# Editing a minibinder against a Cetobacterium kinase

How does a small protein hold on to a surface where greasy side chains sit among charged ones? Covering the former releases water, but burying the latter without a partner costs energy. That is the problem posed by this site on a Mn2+-dependent serine/threonine protein kinase from Cetobacterium. The structures and binding effects here are all computed, and none comes from a measurement.

Target sequence: MEAIVTHPRSSVFYDKTRDLFIKKFTPKLSNKIKYFFKLRKYPGQNFYYISSFLGSLNIKTPIVVTHSNYYVETKNIKGISLEKFIENNPTNKKIIDDFTSLVITLINNNIYCGDLSLDNFMVKDDEIYVLDLEDYRHVKFFKHTKEEFLKRLKGKIPKYIFENIIKKLQTT

Starting 69-residue binder: DDDDDDDDETEEEVFRAFRKEIGGRLSPATARRLAREGIRKVRAADALAERNPPPPAREIARIARELRQ

The predicted pose of the binder on its target:
């Protein structure tokens, strides 16, 4: 098993034998308290929940092989990051429209992420997969969450993509 | 700071984060008492897990069912 990313909050390992990515979560004590009192889902449980919910919306995610409170195993997608795909294919309008539709679907279903950028997505066979699912929340009752999400998104993706999203939100 | 990811949280920092999450649903005294209890329980669970790391909870339940058969 080979370490890919290791730091205090989480670590990612690659298991060559099973061709799986393994993510272990080590959140701060303040977050563990929230999980203990059931104020938030444990990160591994949230990963699985979001994967299942996005699947019900026909949004592709990594296949979850195993999960627990602080642990998740997913199958290797064998794709490239959306950021790199767009850099390599700058005139591909379809991928930009697909990403736009994906973000609109997230917003319309109250699914938000605080740090969403192009490198949090992967492209395989011209299809977009959503990564880092532990960072997403299904938020049902806070109207200002959409405004905060869009504010953060504006600084995280290319301006022309953000404008495409805003334009489509206004017509729908 | 060199790396925020290496900082341990103080009890007061944990309390403030807990209080923010629950909003005003509990009195400050009650919220502080519960935060301290949570800190104790989580730290005890972490210490136990370090000595005897269990398989994922689903796998543990599966193993227990098989052993009873």

Each step edits the baseline, meaning the best binder so far.

## Step 1: K41R

Q: What's the likely effect of K41R?

A: Likely no real change. The pose shifts, but arginine rests against target Phe36 from the binder's second helix, as lysine does. Either long side chain seems adequate, and Lys41 stays.

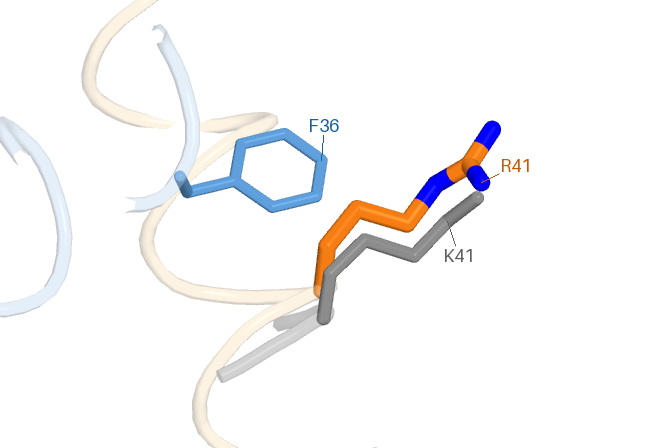
K41R beside target Phe36, with the old side chain gray, the new one orange and target residues blue. Throughout, dashed lines are the polar contacts of just the one model drawn; a bond that most other predictions lack is treated as absent in the text.

## Step 2: A29E, D46A, P56L

Q: Should this variant bind less or more avidly than the baseline?

A: Less avidly, by prediction. Binder Ala46 cannot form aspartate's salt bridge to target Lys32, and in the shifted pose Leu56 loses proline's contacts with target Thr66 and Tyr71. Binder position 29 has no steady partner either way. Either loss could matter, and the edits are dropped.

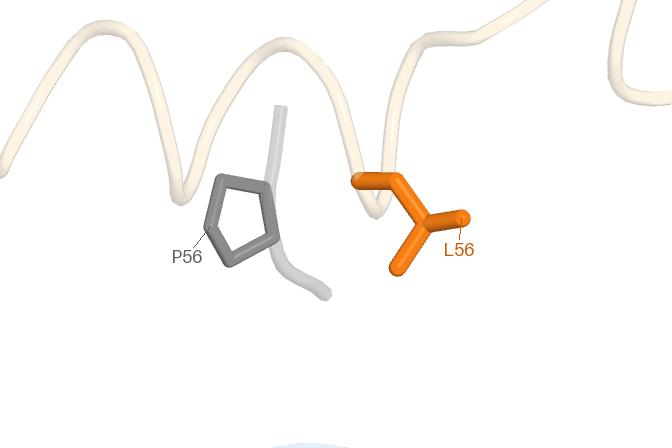
P56L, with the old binder laid onto the new pose and no target residue close enough to draw.

## Step 3: E9L, A35D

Q: Claim: this variant is the better binder. Agree or disagree?

A: Disagree; it is predicted to bind far worse, so the baseline stands. Binder loop residue Glu9 hydrogen-bonds to target Ser30 and the backbone of Leu29 and Ser30, which leucine's side chain cannot do. Binder Asp35 also puts a charge where alanine grazes target Ile33. The variant has no reliable pose, so both explanations are inferences.

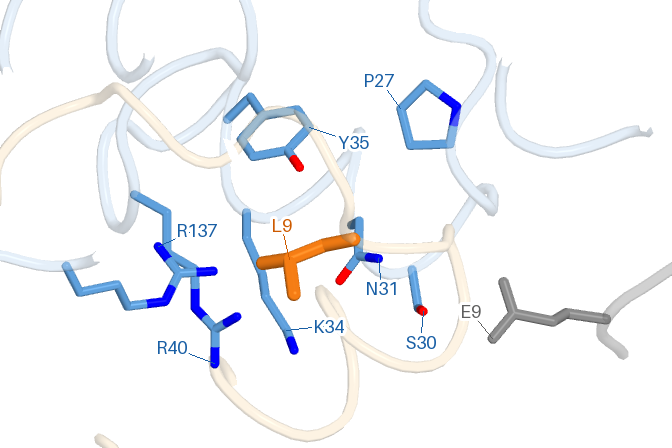
E9L laid onto the earlier pose, near target Ser30, Asn31 and Lys34.

## Step 4: F18L, E21Q, R43F

Q: What are these edits likely to do?

A: Likely cause a large loss in binding, and none is kept. In the baseline's first helix, Phe18 lies against target Ile33, Phe37 and Leu39, while Glu21 pairs with target Arg40. Binder Arg43 only brushes target Leu29. Shrinking the ring and removing the acid's charge are plausible costs, but no dependable pose emerges to check.

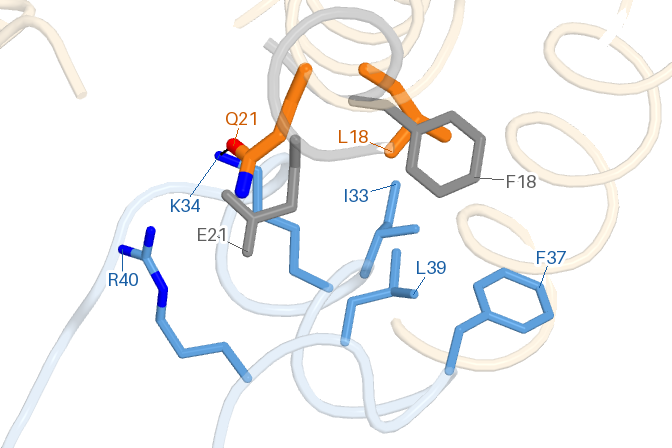
F18L and E21Q with target Ile33, Phe37, Leu39 and Arg40.

## Step 5: P56Y

Q: Does P56Y bind less or more avidly in the model?

A: More avidly, and it becomes the baseline. In the binder's third helix, proline touches target Thr66 and Tyr71, whereas tyrosine meets target Lys24 and Tyr71. Binder Leu67 also gains contact with target Glu2. A larger side chain may seat this helix better against the target's strands.

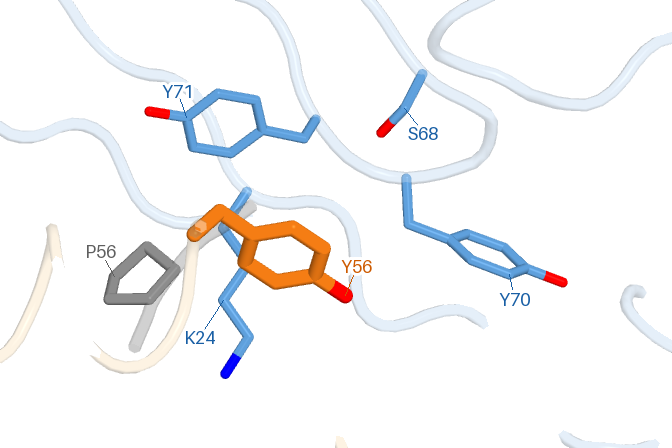
P56Y near target Lys24, Ser68, Tyr70 and Tyr71, with the old binder laid onto the new pose.

## Step 6: I22V, E37F

Q: Claim: this pair improves binding. Agree or disagree?

A: Agree, by prediction, and both edits carry forward. Binder Glu37 has no steady partner, but phenylalanine there packs against target Phe36 and Phe37. Binder Val22 skims target Leu39 as isoleucine does, and binder Ile60 gains target Tyr71. Aromatic packing is an appealing explanation, though neither edit is tested alone.

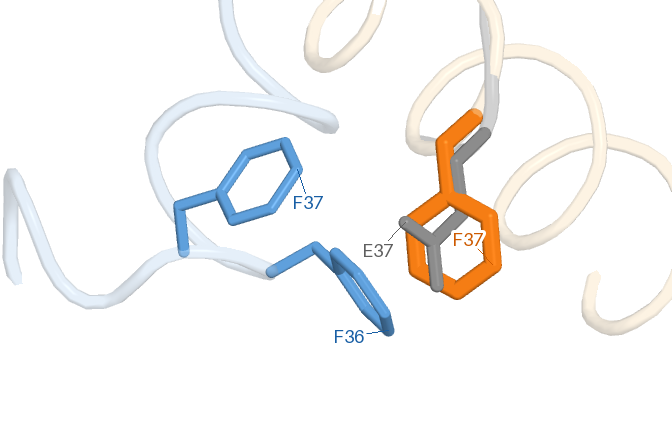
E37F with target Phe36 and Phe37.

## Step 7: V22M, E59D

Q: What's the likely effect of this pair?

A: Likely a loss in binding, so neither is kept. Binder Met22 presses more fully on target Leu39. Binder Asp59 retains glutamate's salt bridge to target Arg18, while its like-charged target neighbor changes from Asp15 to Glu73. These contacts don't clearly explain the loss.

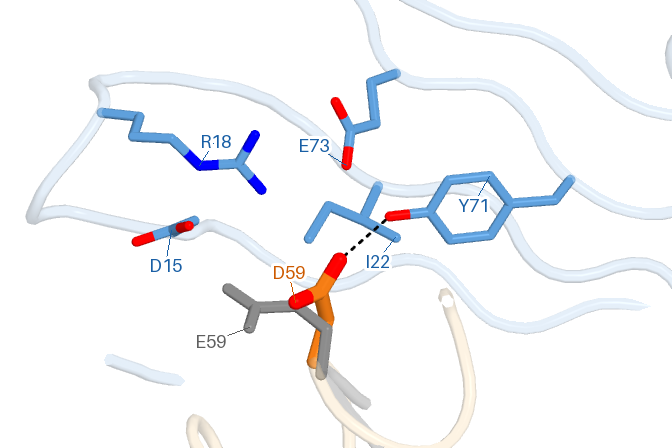
E59D among target Asp15, Arg18 and Glu73.

## Step 8: E59D, L67A

Q: Should this variant bind less or more avidly than the baseline?

A: About equally, by prediction, and the baseline stands. Binder Asp59 behaves as before. Trimming binder Leu67 gives up target Met1 and most contact with Glu2, and binder Ile60 leaves target Tyr71. Since Asp59 is tolerated here, Met22 becomes the likelier cause of step 7's loss.

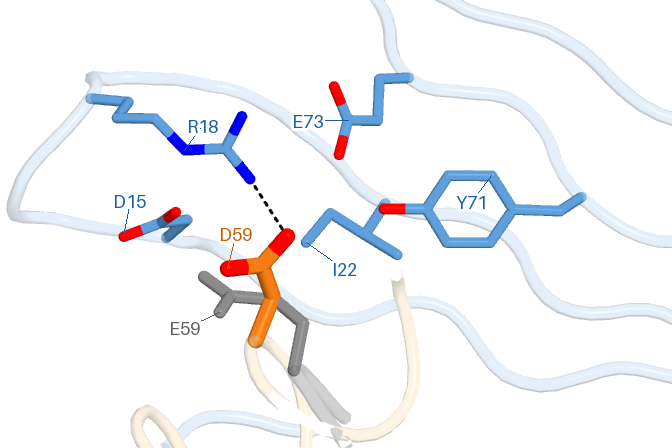
E59D with target Asp15, Arg18, Tyr71 and Glu73.

## Step 9: E9K, V14L, I60V

Q: Claim: this variant beats the baseline. Agree or disagree?

A: Disagree; its computed binding is far worse, and the edits are dropped. Binder Lys9 loses glutamate's hydrogen bonds, Leu14 loses target Leu29 and Ser30, and Val60 loses target Lys24 and Tyr71. The pose shifts and other contacts loosen. As in step 3, replacing Glu9 accompanies a large drop, but the blame may be shared.

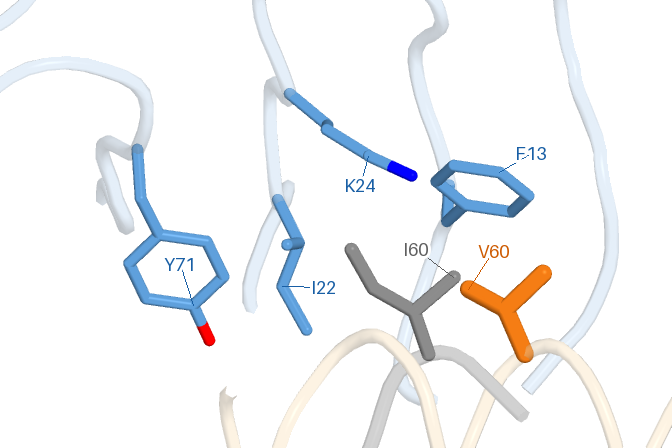
I60V with target Phe13, Lys24 and Tyr71.

## Step 10: L26A, I60L, L67Q

Q: What are these edits likely to do?

A: Likely improve binding, giving a new baseline. Binder Gln67 trades leucine's contact with target Met1 for Ala3, hydrogen-bonding to its backbone. Binder Leu60 keeps isoleucine's target partners, Phe13, Lys24 and Tyr71, while loop position 26 has no steady contact before or after. The hydrogen bond may help offset the binder's lost salt bridges to target Asp15 and Arg18.

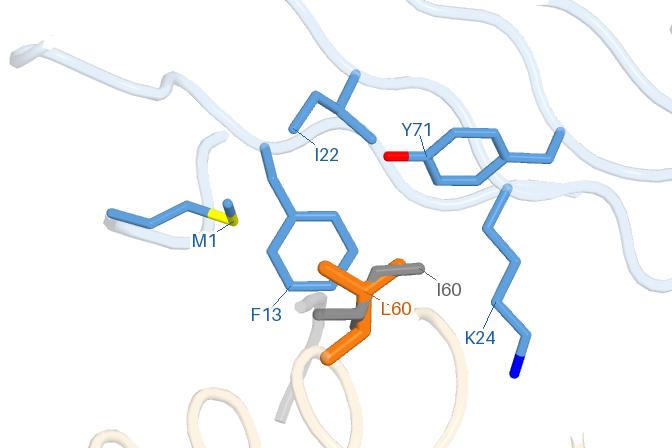
I60L with target Phe13, Lys24 and Tyr71.

## Step 11: F18R

Q: Does F18R bind less or more avidly in the model?

A: Far less avidly, so Phe18 stays. Its ring covers target Ile33, Phe37 and Leu39, whereas arginine merely grazes Leu39. Binder Leu34 also loses target Phe37. This greasy patch seems to need a broad nonpolar partner, consistent with step 4.

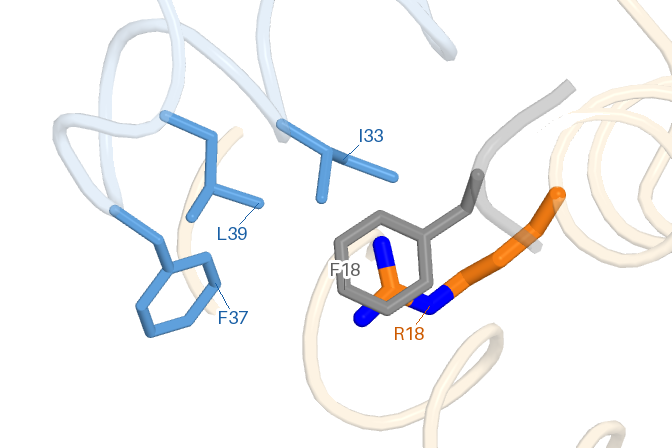
F18R with target Ile33, Phe37 and Leu39.

## Step 12: Q67L

Q: Claim: restoring leucine improves binding. Agree or disagree?

A: Disagree; it is predicted to bind worse, and Gln67 stays. Leucine touches target Ala3 and Thr6, but loses Glu2 and the backbone hydrogen bond to Ala3. This lone reversal suggests that glutamine's amide contributes to step 10's gain.

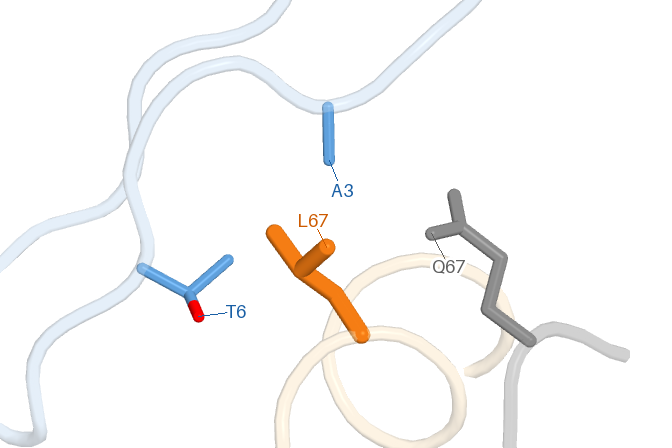
Q67L near target Ala3 and Thr6, with the old binder laid onto the new pose.

## Step 13: L34R

Q: What's the likely effect of L34R?

A: Likely a loss in binding, so Leu34 stays. It packs on target Phe37 from the binder's second helix, while arginine hardly reaches that ring. Contacts also change elsewhere, but a charged side chain seems a poor match here.

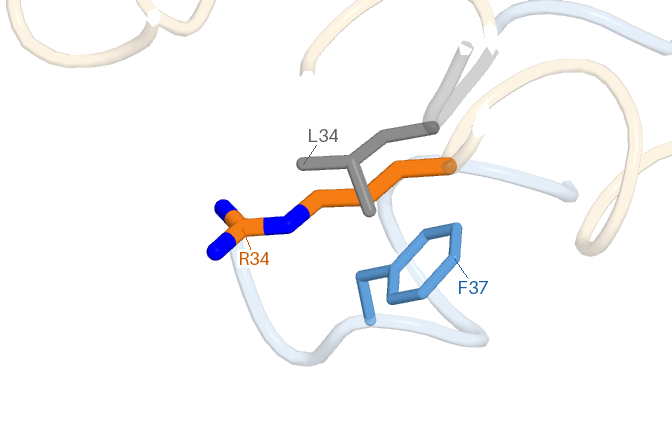
L34R beside target Phe37.

## Step 14: K41M, L60I, I63V

Q: Should this variant bind less or more avidly than the baseline?

A: Less avidly, by prediction, and it is set aside. Binder Met41 still meets target Phe36, but Ile60 loses target Tyr71, and the smaller Val63 loses target Glu2 and Phe13. The pose shifts and binder Gln67's hydrogen bond disappears. Looser packing of the third helix may be responsible.

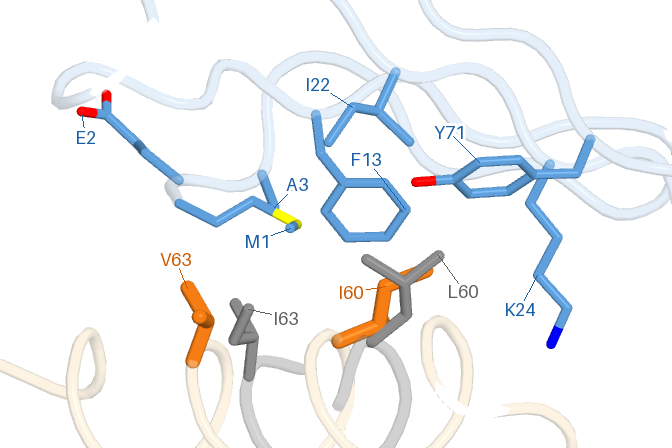
L60I and I63V with target Met1, Glu2, Phe13, Lys24 and Tyr71.

## Step 15: Y56L

Q: Claim: Y56L is the better binder. Agree or disagree?

A: Disagree; predicted binding is about equal, and Tyr56 stays. Both side chains lie against target Tyr71, so nonpolar bulk seems sufficient without a ring. That also points toward the other edits in step 2, although the baseline has since changed.

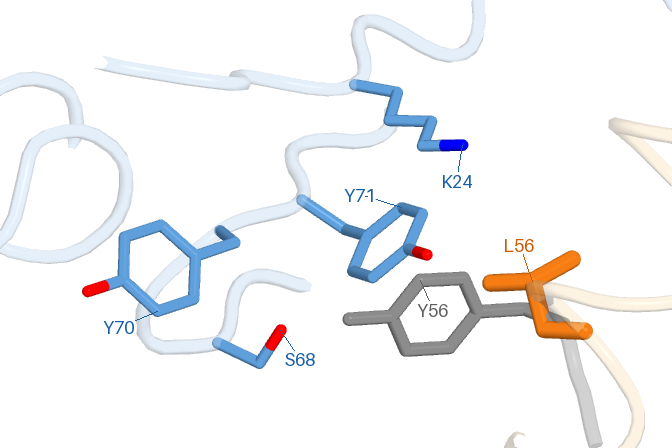
Y56L near target Lys24, Tyr70 and Tyr71.

## Step 16: D5E

Q: What's the likely effect of D5E?

A: Likely no real change, and Asp5 stays. Glutamate loses aspartate's contact with target Pro8, suggesting that this part of the binder's acidic tail contributes little.

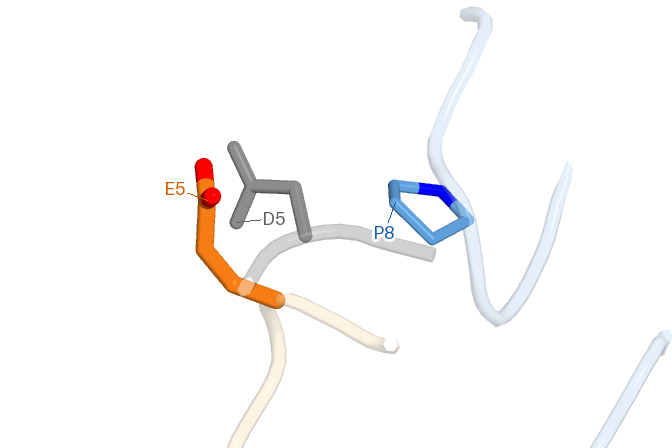
D5E near target Pro8.

## Step 17: R25K, D46E

Q: Does this pair bind less or more avidly in the model?

A: Less avidly, and neither edit is kept. Binder Glu46 preserves the salt bridge to target Lys32 and adds packing, while Lys25 loses arginine's light touch on target Leu39. Farther away, binder Ile63 loses contacts and Gln67 loses its hydrogen bond. The local changes alone don't explain the result.

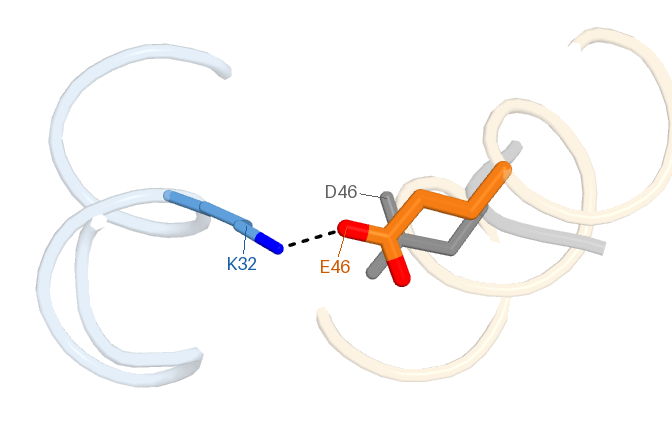
D46E beside target Lys32.

## What this target wants

The best design comes from step 10 and carries I22V, L26A, E37F, P56Y, I60L and L67Q. It has a confident modelled interface and is predicted to bind far better than the start.

Final binder sequence: DDDDDDDDETEEEVFRAFRKEVGGRASPATARRLARFGIRKVRAADALAERNPPPYARELARIAREQRQ

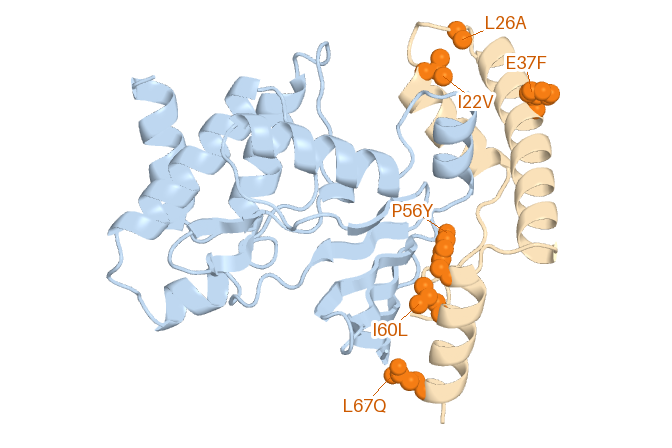
The final complex, with the target pale blue, the binder pale orange and side chains that differ from the start as orange spheres.

The predictions favor nonpolar cover for target Leu29, Ile33, Phe36, Phe37 and Leu39. Binder Phe18 and Leu34 have the clearest support, joined by Val14, Phe37, Ile39 and Val42. Against the target's strands, they favor tyrosine or leucine at binder position 56, alongside Leu60 and Ile63.

Around that packing, they favor well-placed polar groups: binder Glu9 and Gln67 for hydrogen bonds to the target's backbone, and Glu21 and Asp46 opposite target Arg40 and Lys32. Of these, only Gln67 is tested alone.

They argue against arginine at binder positions 18 or 34 and leucine in place of Gln67. More tentatively, they discourage replacing Glu9, putting methionine at 22, or shrinking the side chains at 60 and 63.